Nanobody mutants against the sulfur reduction protein DsrE

The target was the sulfur reduction protein DsrE from unclassified Elusimicrobiota.

Target sequence: MENKEKIVYVLTNGKNNPEKAIIPFVLANGAMAMDIEVSIILQSEAVLLAKKGYAEDIKHEGFDPLKKLMDTYLSAGNKLYLCGPCVKARKMENDIIDGAVIVGAAKVAQEALSAKAVFTY

Starting nanobody, numbered sequentially along the chain: QVQLQESGGGLVQAGGSLRLSCAASGSTSSIVKYGWYRQAPGKQRELVAVIVGDRTRYADSVKGRFTISRDNAKNTVYLQMDSLRPEDTAVYYCNAWAVTIHVYMYWGQGTQVTVSS

Modelled complex:
């Protein structure tokens, strides 16, 4: 599927900014509905979104709850890529949800170069 | 709301053919994408085929053997499976994406396909 367009979303916020945590998942779901490939990279505070239990209560008026949007993203076979140093600094290596993969800067660069667009939140 | 109901599964000999159907009901005018997925015991669910408008896309393992199609008048999507192999044995799921001001995704209940040698 070499002609399938890809969008990358880099998230840096969690509960500290619920809208910025939620919006990229809304956009990823919309892209998936249009059969566009998506990849989500979590950095800084956003790595906590992949910590077991953390995302369960993240919501904002006017949007679907984050957990629903994340479950849809993951159930489609997509991965969440987690900044390795960010995970280690928060001592959460053994407390991440299924479908999350700890990665380094090389993978982030590869994902970005493979995308037609990269958005940061 | 959309409901998806698969049918057409069953037991078939290797080399045989089978046609799966997925009937969509409810608010079907908002559906933009249909897909077929499958899950074998002990394995993760995997994409088999998708149809968006007139475009189709297939997993490499089924290209040339399986064909996805749709009948808009009947709100039904089909998976024609030819040259079946034992490794095609799985529960096959219909999937649909609907877009209004929100994005919704729906799964069917699944239909068993068993390919014997």

Every structure and every effect on binding below was a computed prediction, not a measurement.

The Lys33Asp mutant was built from the starting nanobody, the first template, and was predicted to be much the weaker binder. The binder's Lys33, in CDR1, had donated a hydrogen bond to the backbone of target Met32 and formed a salt bridge with target Asp35. With aspartate there, the complex could not be modelled reliably. A short, negative side chain could supply neither interaction and would probably repel Asp35.

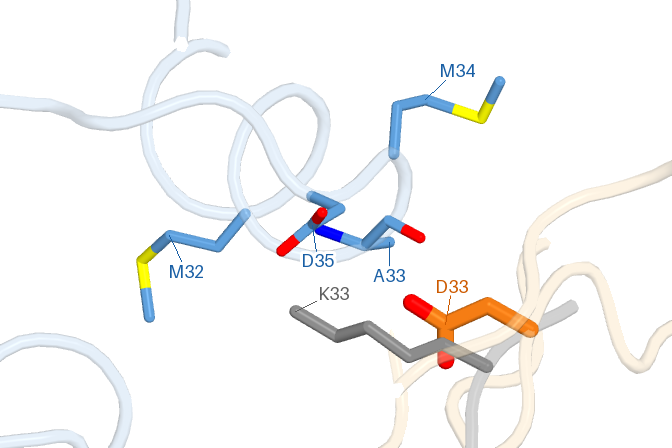
Lys33Asp near target Met32, Ala33, Met34 and Asp35, with the old side chain in gray, the new one in orange and the target's residues in blue. The close-ups each come from a single predicted structure, whose polar contacts are dashed; a bond that most other predictions lack is treated as absent in the text.

For Lys33Arg + Val50Ile + Val52Ile + Met105Arg, computed binding was essentially unaltered. The binder's Arg33 kept the hydrogen bond to target Met32 and met target Ala33, but lacked the salt bridge. In CDR2, both isoleucines lay against target Asp35, with Ile52 also reaching target Met34. In CDR3, Arg105 retained the contact with target Thr72 and added a hydrogen bond to target Ser75. Gains and losses may have cancelled, and the template was kept.

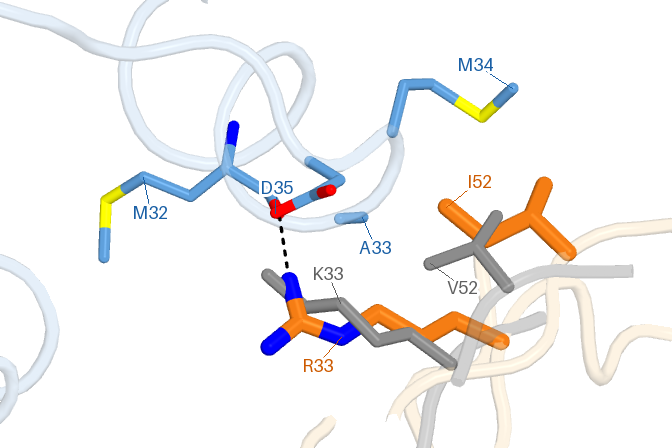
Lys33Arg and Val52Ile beside target Met32, Ala33, Met34 and Asp35.

In terms of predicted binding, Lys33Arg alone was neither a gain nor a loss relative to the template. This time the arginine preserved both the hydrogen bond to the backbone of target Met32 and the salt bridge with target Asp35, while nearby CDR2 contacts shifted. Either long, positive side chain seemed able to do the job. Lysine stayed in the template.

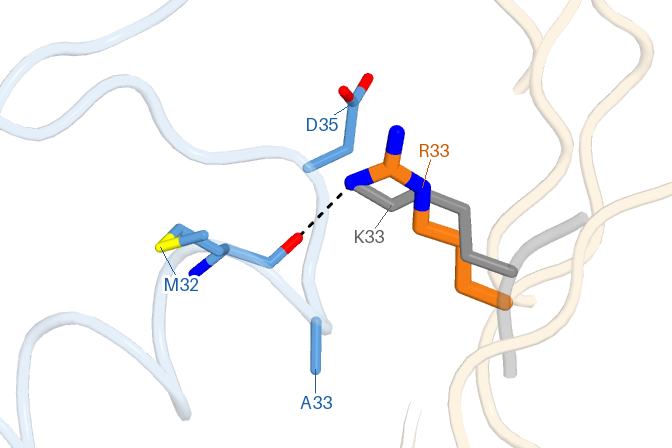
Lys33Arg beside target Met32, Ala33 and Asp35.

Val103Phe yielded a binder expected to grip the target less firmly than the template. Val103, in CDR3, had rested against Asn29 on a target helix. The phenylalanine spread across target Val26, Asn29 and Gly30, and its backbone formed a hydrogen bond with target Lys68, while the binder's Val52 came away from target Asp35. The ring may have been too bulky to fit without shifting the nanobody. Touching more of the target had not helped.

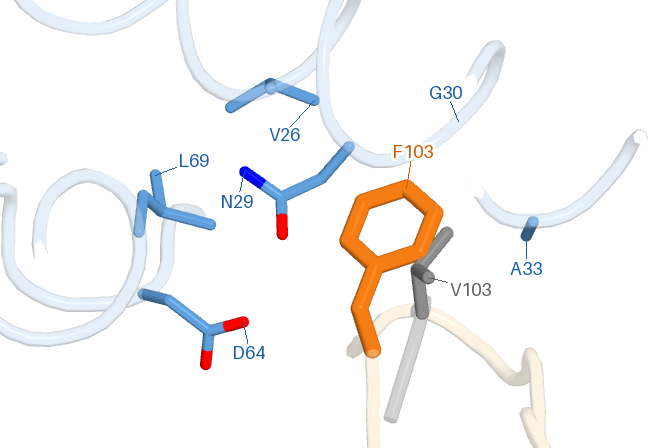
Val103Phe among target Val26, Asn29, Gly30, Ala33, Asp64 and Leu69.

I read the prediction for Val50Ile as a non-event for binding. The longer side chain turned a glancing contact between CDR2 and target Asp35 into a steady one. An extra methyl group probably had little to offer a charged residue, and the mutation was not retained.

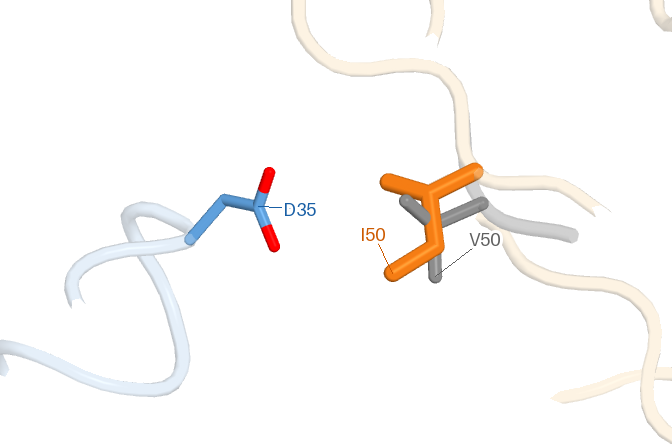
Val50Ile beside target Asp35.

As a result of Val50Thr + Trp97Tyr + Tyr104Asp + Met105Asp, a great deal of predicted affinity was lost. No dependable binding arrangement emerged. In the template, CDR3's Trp97 had covered target Asn29, Met32, Ala33 and Thr72, and Met105 had also leaned on Thr72. The binder's Val50 and Tyr104 had only grazed target Asp35 and Lys68, respectively. Shrinking the tryptophan and putting acids near a largely uncharged helical patch were plausible causes, though the mutations could not be separated.

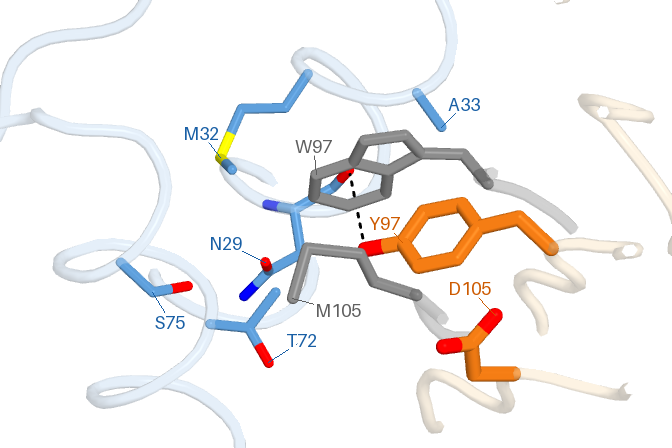
Trp97Tyr and Met105Asp facing target Asn29, Met32, Ala33, Thr72 and Ser75.

The Tyr104Leu mutant, built from the same template, was modelled as neither stronger nor weaker. Like the tyrosine, the leucine only skimmed target Lys68. Elsewhere, the binder's Arg57 lost contact with target Met1. The aromatic ring at this CDR3 position appeared to contribute little, and the template was unchanged.

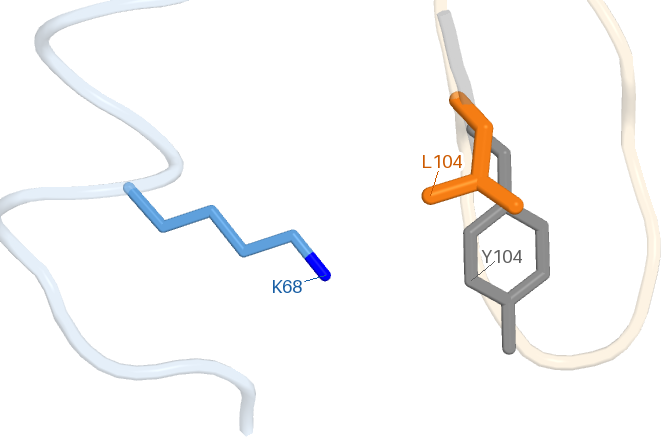
Tyr104Leu near target Lys68.

The calculation for Val32Ile + Arg57His + Tyr58Pro + Met105Ala gave weaker binding. The binder's Ile32 met target Ala33 as the valine had. In CDR2, Arg57 had lain against target Met1 and Lys4 and formed a salt bridge with Asp35, whereas His57 only brushed Glu2 and Asp35, and Pro58 made no lasting contact. The binder's Ala105 hardly reached target Thr72. New framework contacts with target Ser75, Ala76 and Lys79 apparently did not compensate. The proline might also have distorted its strand, but no single mutation could be blamed.

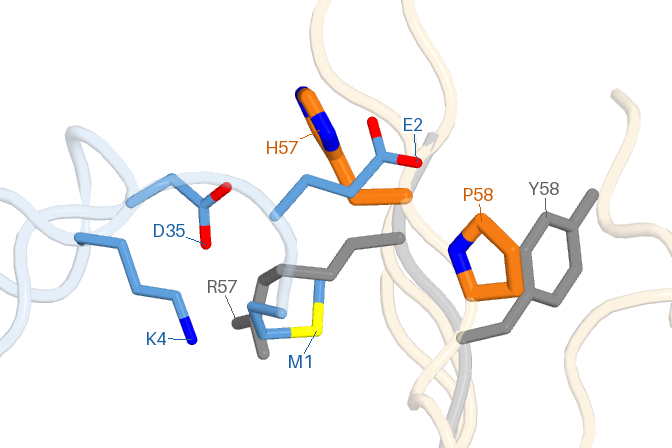
Arg57His and Tyr58Pro near target Met1, Glu2, Lys4 and Asp35.

For predicted binding, Lys33Ala was a step backward from the template. The alanine lost the hydrogen bond to target Met32 and the salt bridge with target Asp35, leaving only a faint contact with target Ala33. The binder's Val52 and Arg57 also shed contacts. The setback was smaller than with aspartate, which suggested that removing the basic side chain was costly and that an opposing charge cost more still.

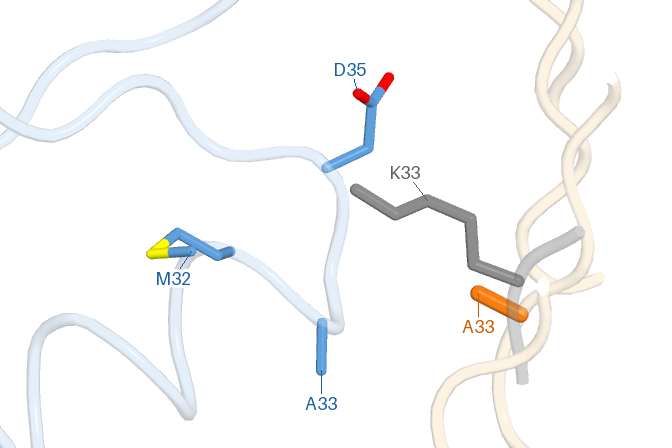
Lys33Ala beside target Met32, Ala33 and Asp35.

Val103Thr produced a binder predicted to hold the target more firmly, and it became the new template. The threonine kept the contact with target Asn29 and also settled against target Gly30. Phenylalanine had reached both residues too, so those contacts alone did not explain the gain. Threonine has nearly the shape of valine, and its hydroxyl may have suited the polar asparagine without adding bulk, although no new hydrogen bond was seen.

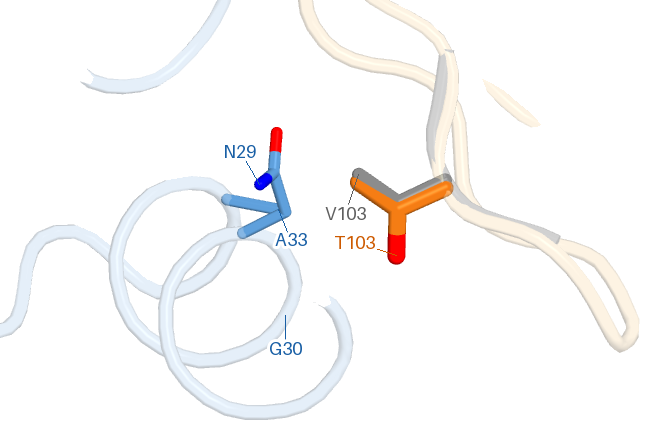
Val103Thr against target Asn29, Gly30 and Ala33.

As I saw it, Ala59Thr made no real difference to computed binding. Neither alanine nor threonine at this CDR2 position stayed in contact with the target, so the added hydroxyl presumably had no partner there. The template kept its alanine.

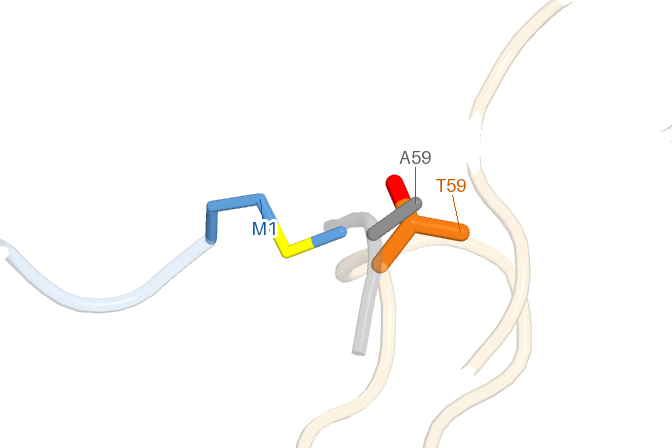
Ala59Thr, shown with target Met1.

With Lys33Tyr + Thr56Val + His102Thr + Thr103Arg, expected affinity fell sharply. The nanobody could not be placed on the target with any certainty. Its Thr56 had been clear of the interface and its His102 only loosely near target Gly62 and Asp64, so suspicion fell on the other mutations. Tyr33 gave up the charge that had paired with target Asp35, and Arg103 put a long side chain against target Asn29 and Gly30, where phenylalanine had already fared poorly. Either or both could have been responsible.

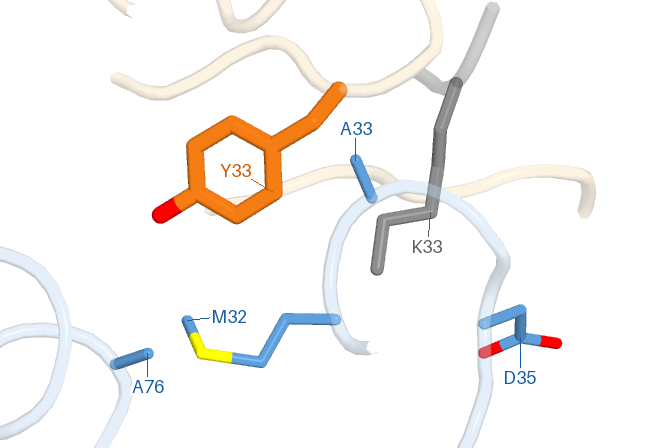
Lys33Tyr near target Met32, Ala33, Asp35 and Ala76.

The Val52His + Arg55Leu + Arg57Gly + Thr103Val mutant was built from the template and came out as the weaker binder in the prediction. Its His52 touched target Met34 and Asp35, residue 55 remained out of steady contact, and Gly57 lost the arginine's salt bridge with Asp35. The restored Val103 met target Asn29 and Gly30 just as threonine had. The framework gained contacts with target Met1 and Ser75. Undoing the earlier improvement and stripping positive charge from CDR2 were both likely contributors.

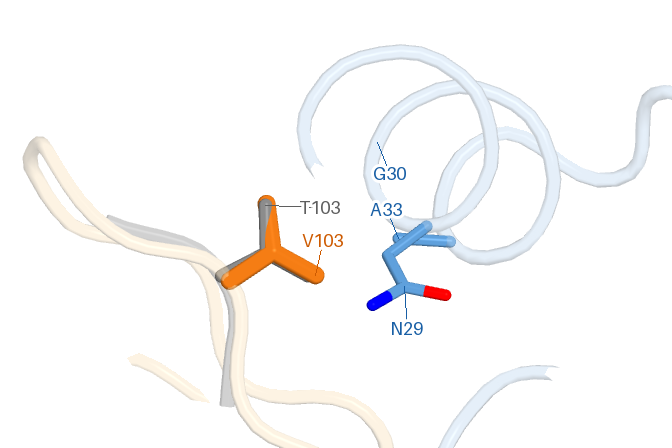
Thr103Val against target Asn29, Gly30 and Ala33.

Computed binding for Val52Ala was tighter, and this mutant became the template. The valine in CDR2 had pressed against target Asp35, while the alanine had no persistent contact with the target, so the contacts did not account for the improvement. Possibly a smaller side chain left more room for Asp35 and the basic binder residues that paired with it.

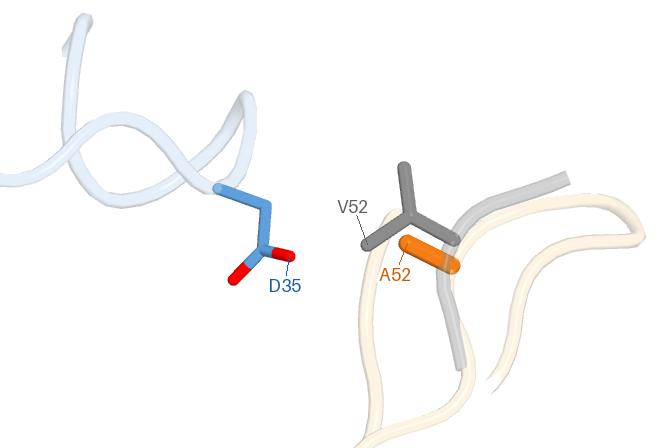
Val52Ala beside target Asp35.

In terms of modelled binding, Val32Gly was a large step backward from the template. The binder's Val32, in CDR1, had sat against target Ala33, and glycine scarcely reached either Ala33 or Met34. The binder's Lys33 and Val50 gained contacts, but in CDR3, Trp97 lost target Asn29 and Thr72, and Thr103 also lost Asn29. The side chain at position 32 therefore seemed to help seat the whole interface, and the flexibility of glycine may have added to the damage.

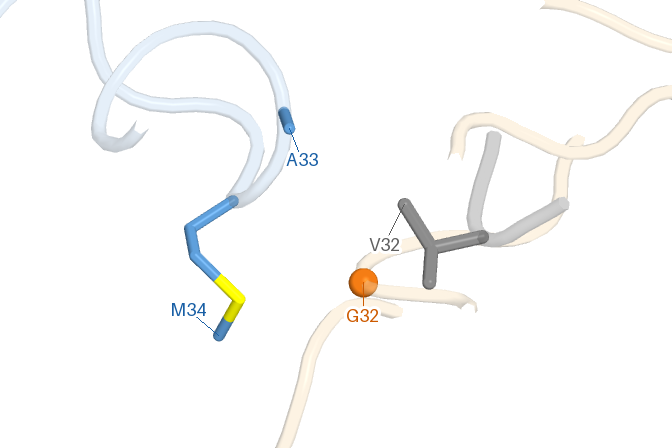
Val32Gly beside target Ala33 and Met34.

Ala59Thr, now on the template carrying Ala52, gave a binder predicted to grip the target about as firmly as before. The threonine came just within reach of target Met1, where the alanine had made no regular contact. So light a touch on the end of the chain probably counted for little, and the mutation was again left out.

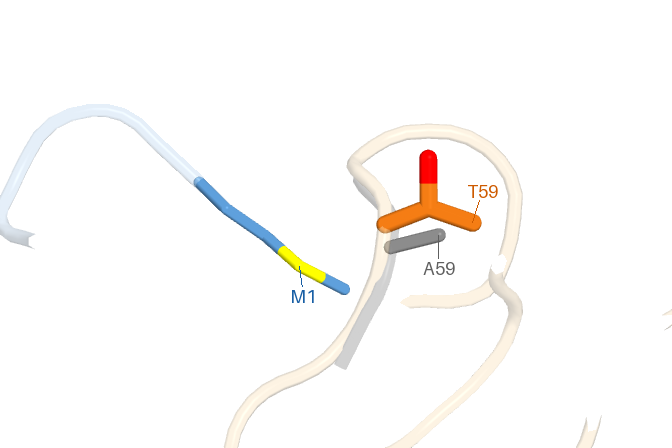
Ala59Thr near target Met1.

I took Val32Thr + Lys33Arg + Arg57His + His102Lys to be a gain for predicted binding, and it became the template. The binder's Thr32, similar in shape to valine, formed a hydrogen bond with the backbone of target Ala33. Arg33 maintained the bonds to target Met32 and Asp35, although it came near the like charge of target Lys4. His57 exchanged the arginine's salt bridge for a hydrogen bond to Asp35 and lay against target Met1 and Lys4 without the former charge repulsion. In CDR3, Lys102 turned a marginal contact into a salt bridge with target Asp64. Framework Tyr37 also formed a hydrogen bond with the backbone of target Ala76, and the binder's Ala52 now touched Asp35.

The new polar pairings offered a reasonable explanation, but the credit belonged to the set. Lys33Arg had been neutral by itself on an earlier template, and Arg57His had previously been part of a mutant predicted to be weaker.

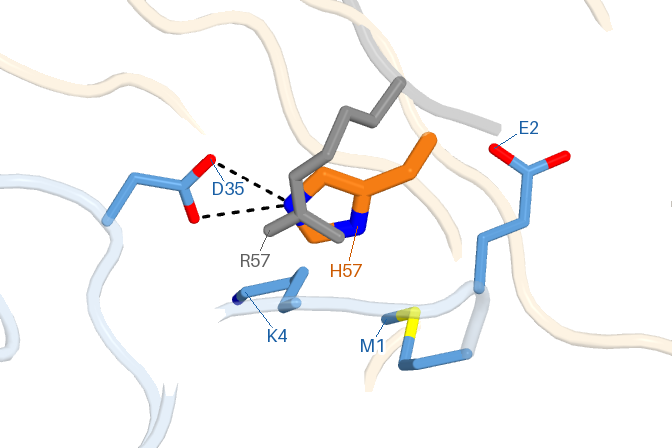
Arg57His among target Met1, Glu2, Lys4 and Asp35.

As a result of Arg55Asp, predicted affinity was lost. In this template, CDR2's Arg55 had formed a salt bridge with target Asp35, and the aspartate made no sustained contact with the target. A new contact between the binder's Thr32 and target Met34 did not offset the change. As at binder position 33, replacing a base with an acid near Asp35 probably traded attraction for repulsion. Arg55 was kept.

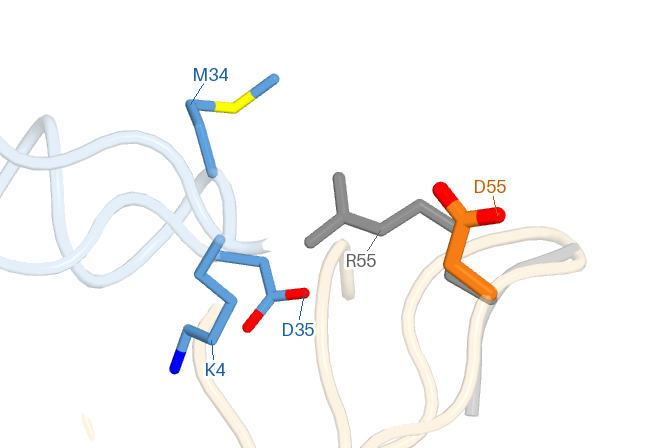
Arg55Asp near target Lys4, Met34 and Asp35.

The best design overall carried Val32Thr + Lys33Arg + Val52Ala + Arg57His + His102Lys + Val103Thr. It was predicted to bind far better than the starting nanobody, with a confidently modelled interface.

Final sequence: QVQLQESGGGLVQAGGSLRLSCAASGSTSSITRYGWYRQAPGKQRELVAVIAGDRTHYADSVKGRFTISRDNAKNTVYLQMDSLRPEDTAVYYCNAWAVTIKTYMYWGQGTQVTVSS

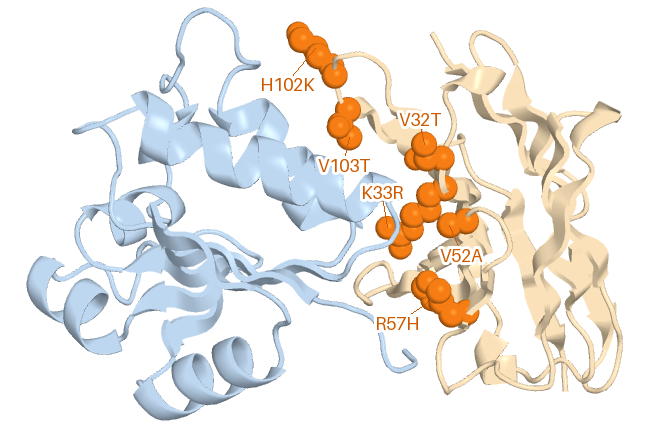
The whole final complex, with the target in pale blue, the binder in pale orange and the side chains that differ from the start as orange spheres.

The predictions favored a binder that surrounded target Asp35 with positive charges and hydrogen-bond donors. Binder position 33 called for lysine or arginine, able to reach both Asp35 and the backbone of target Met32. Arginine was preferred over aspartate at 55, histidine at 57 fitted within the best combination, and alanine did better than valine at 52. At binder position 32, a branched side chain against target Ala33 appeared important, and threonine could also bond to that residue's backbone.

On the target's helices, the favored designs kept Trp97 across Asn29, Met32, Ala33 and Thr72, and Met105 against Thr72, though neither binder residue was mutated alone. They placed a small, polar threonine at 103 against target Asn29 and Gly30. At the edges, the best design paired its Lys102 with target Asp64 and its Lys63 with target Glu2, while framework Tyr37, Leu47 and Trp107 met target Ala76, Met1 and Ser75, respectively. The predictions disfavored acids at binder positions 33 and 55, alanine at 33, glycine at 32 and a bulky ring at 103, and they showed no benefit from the modest changes at 50, 59 and 104.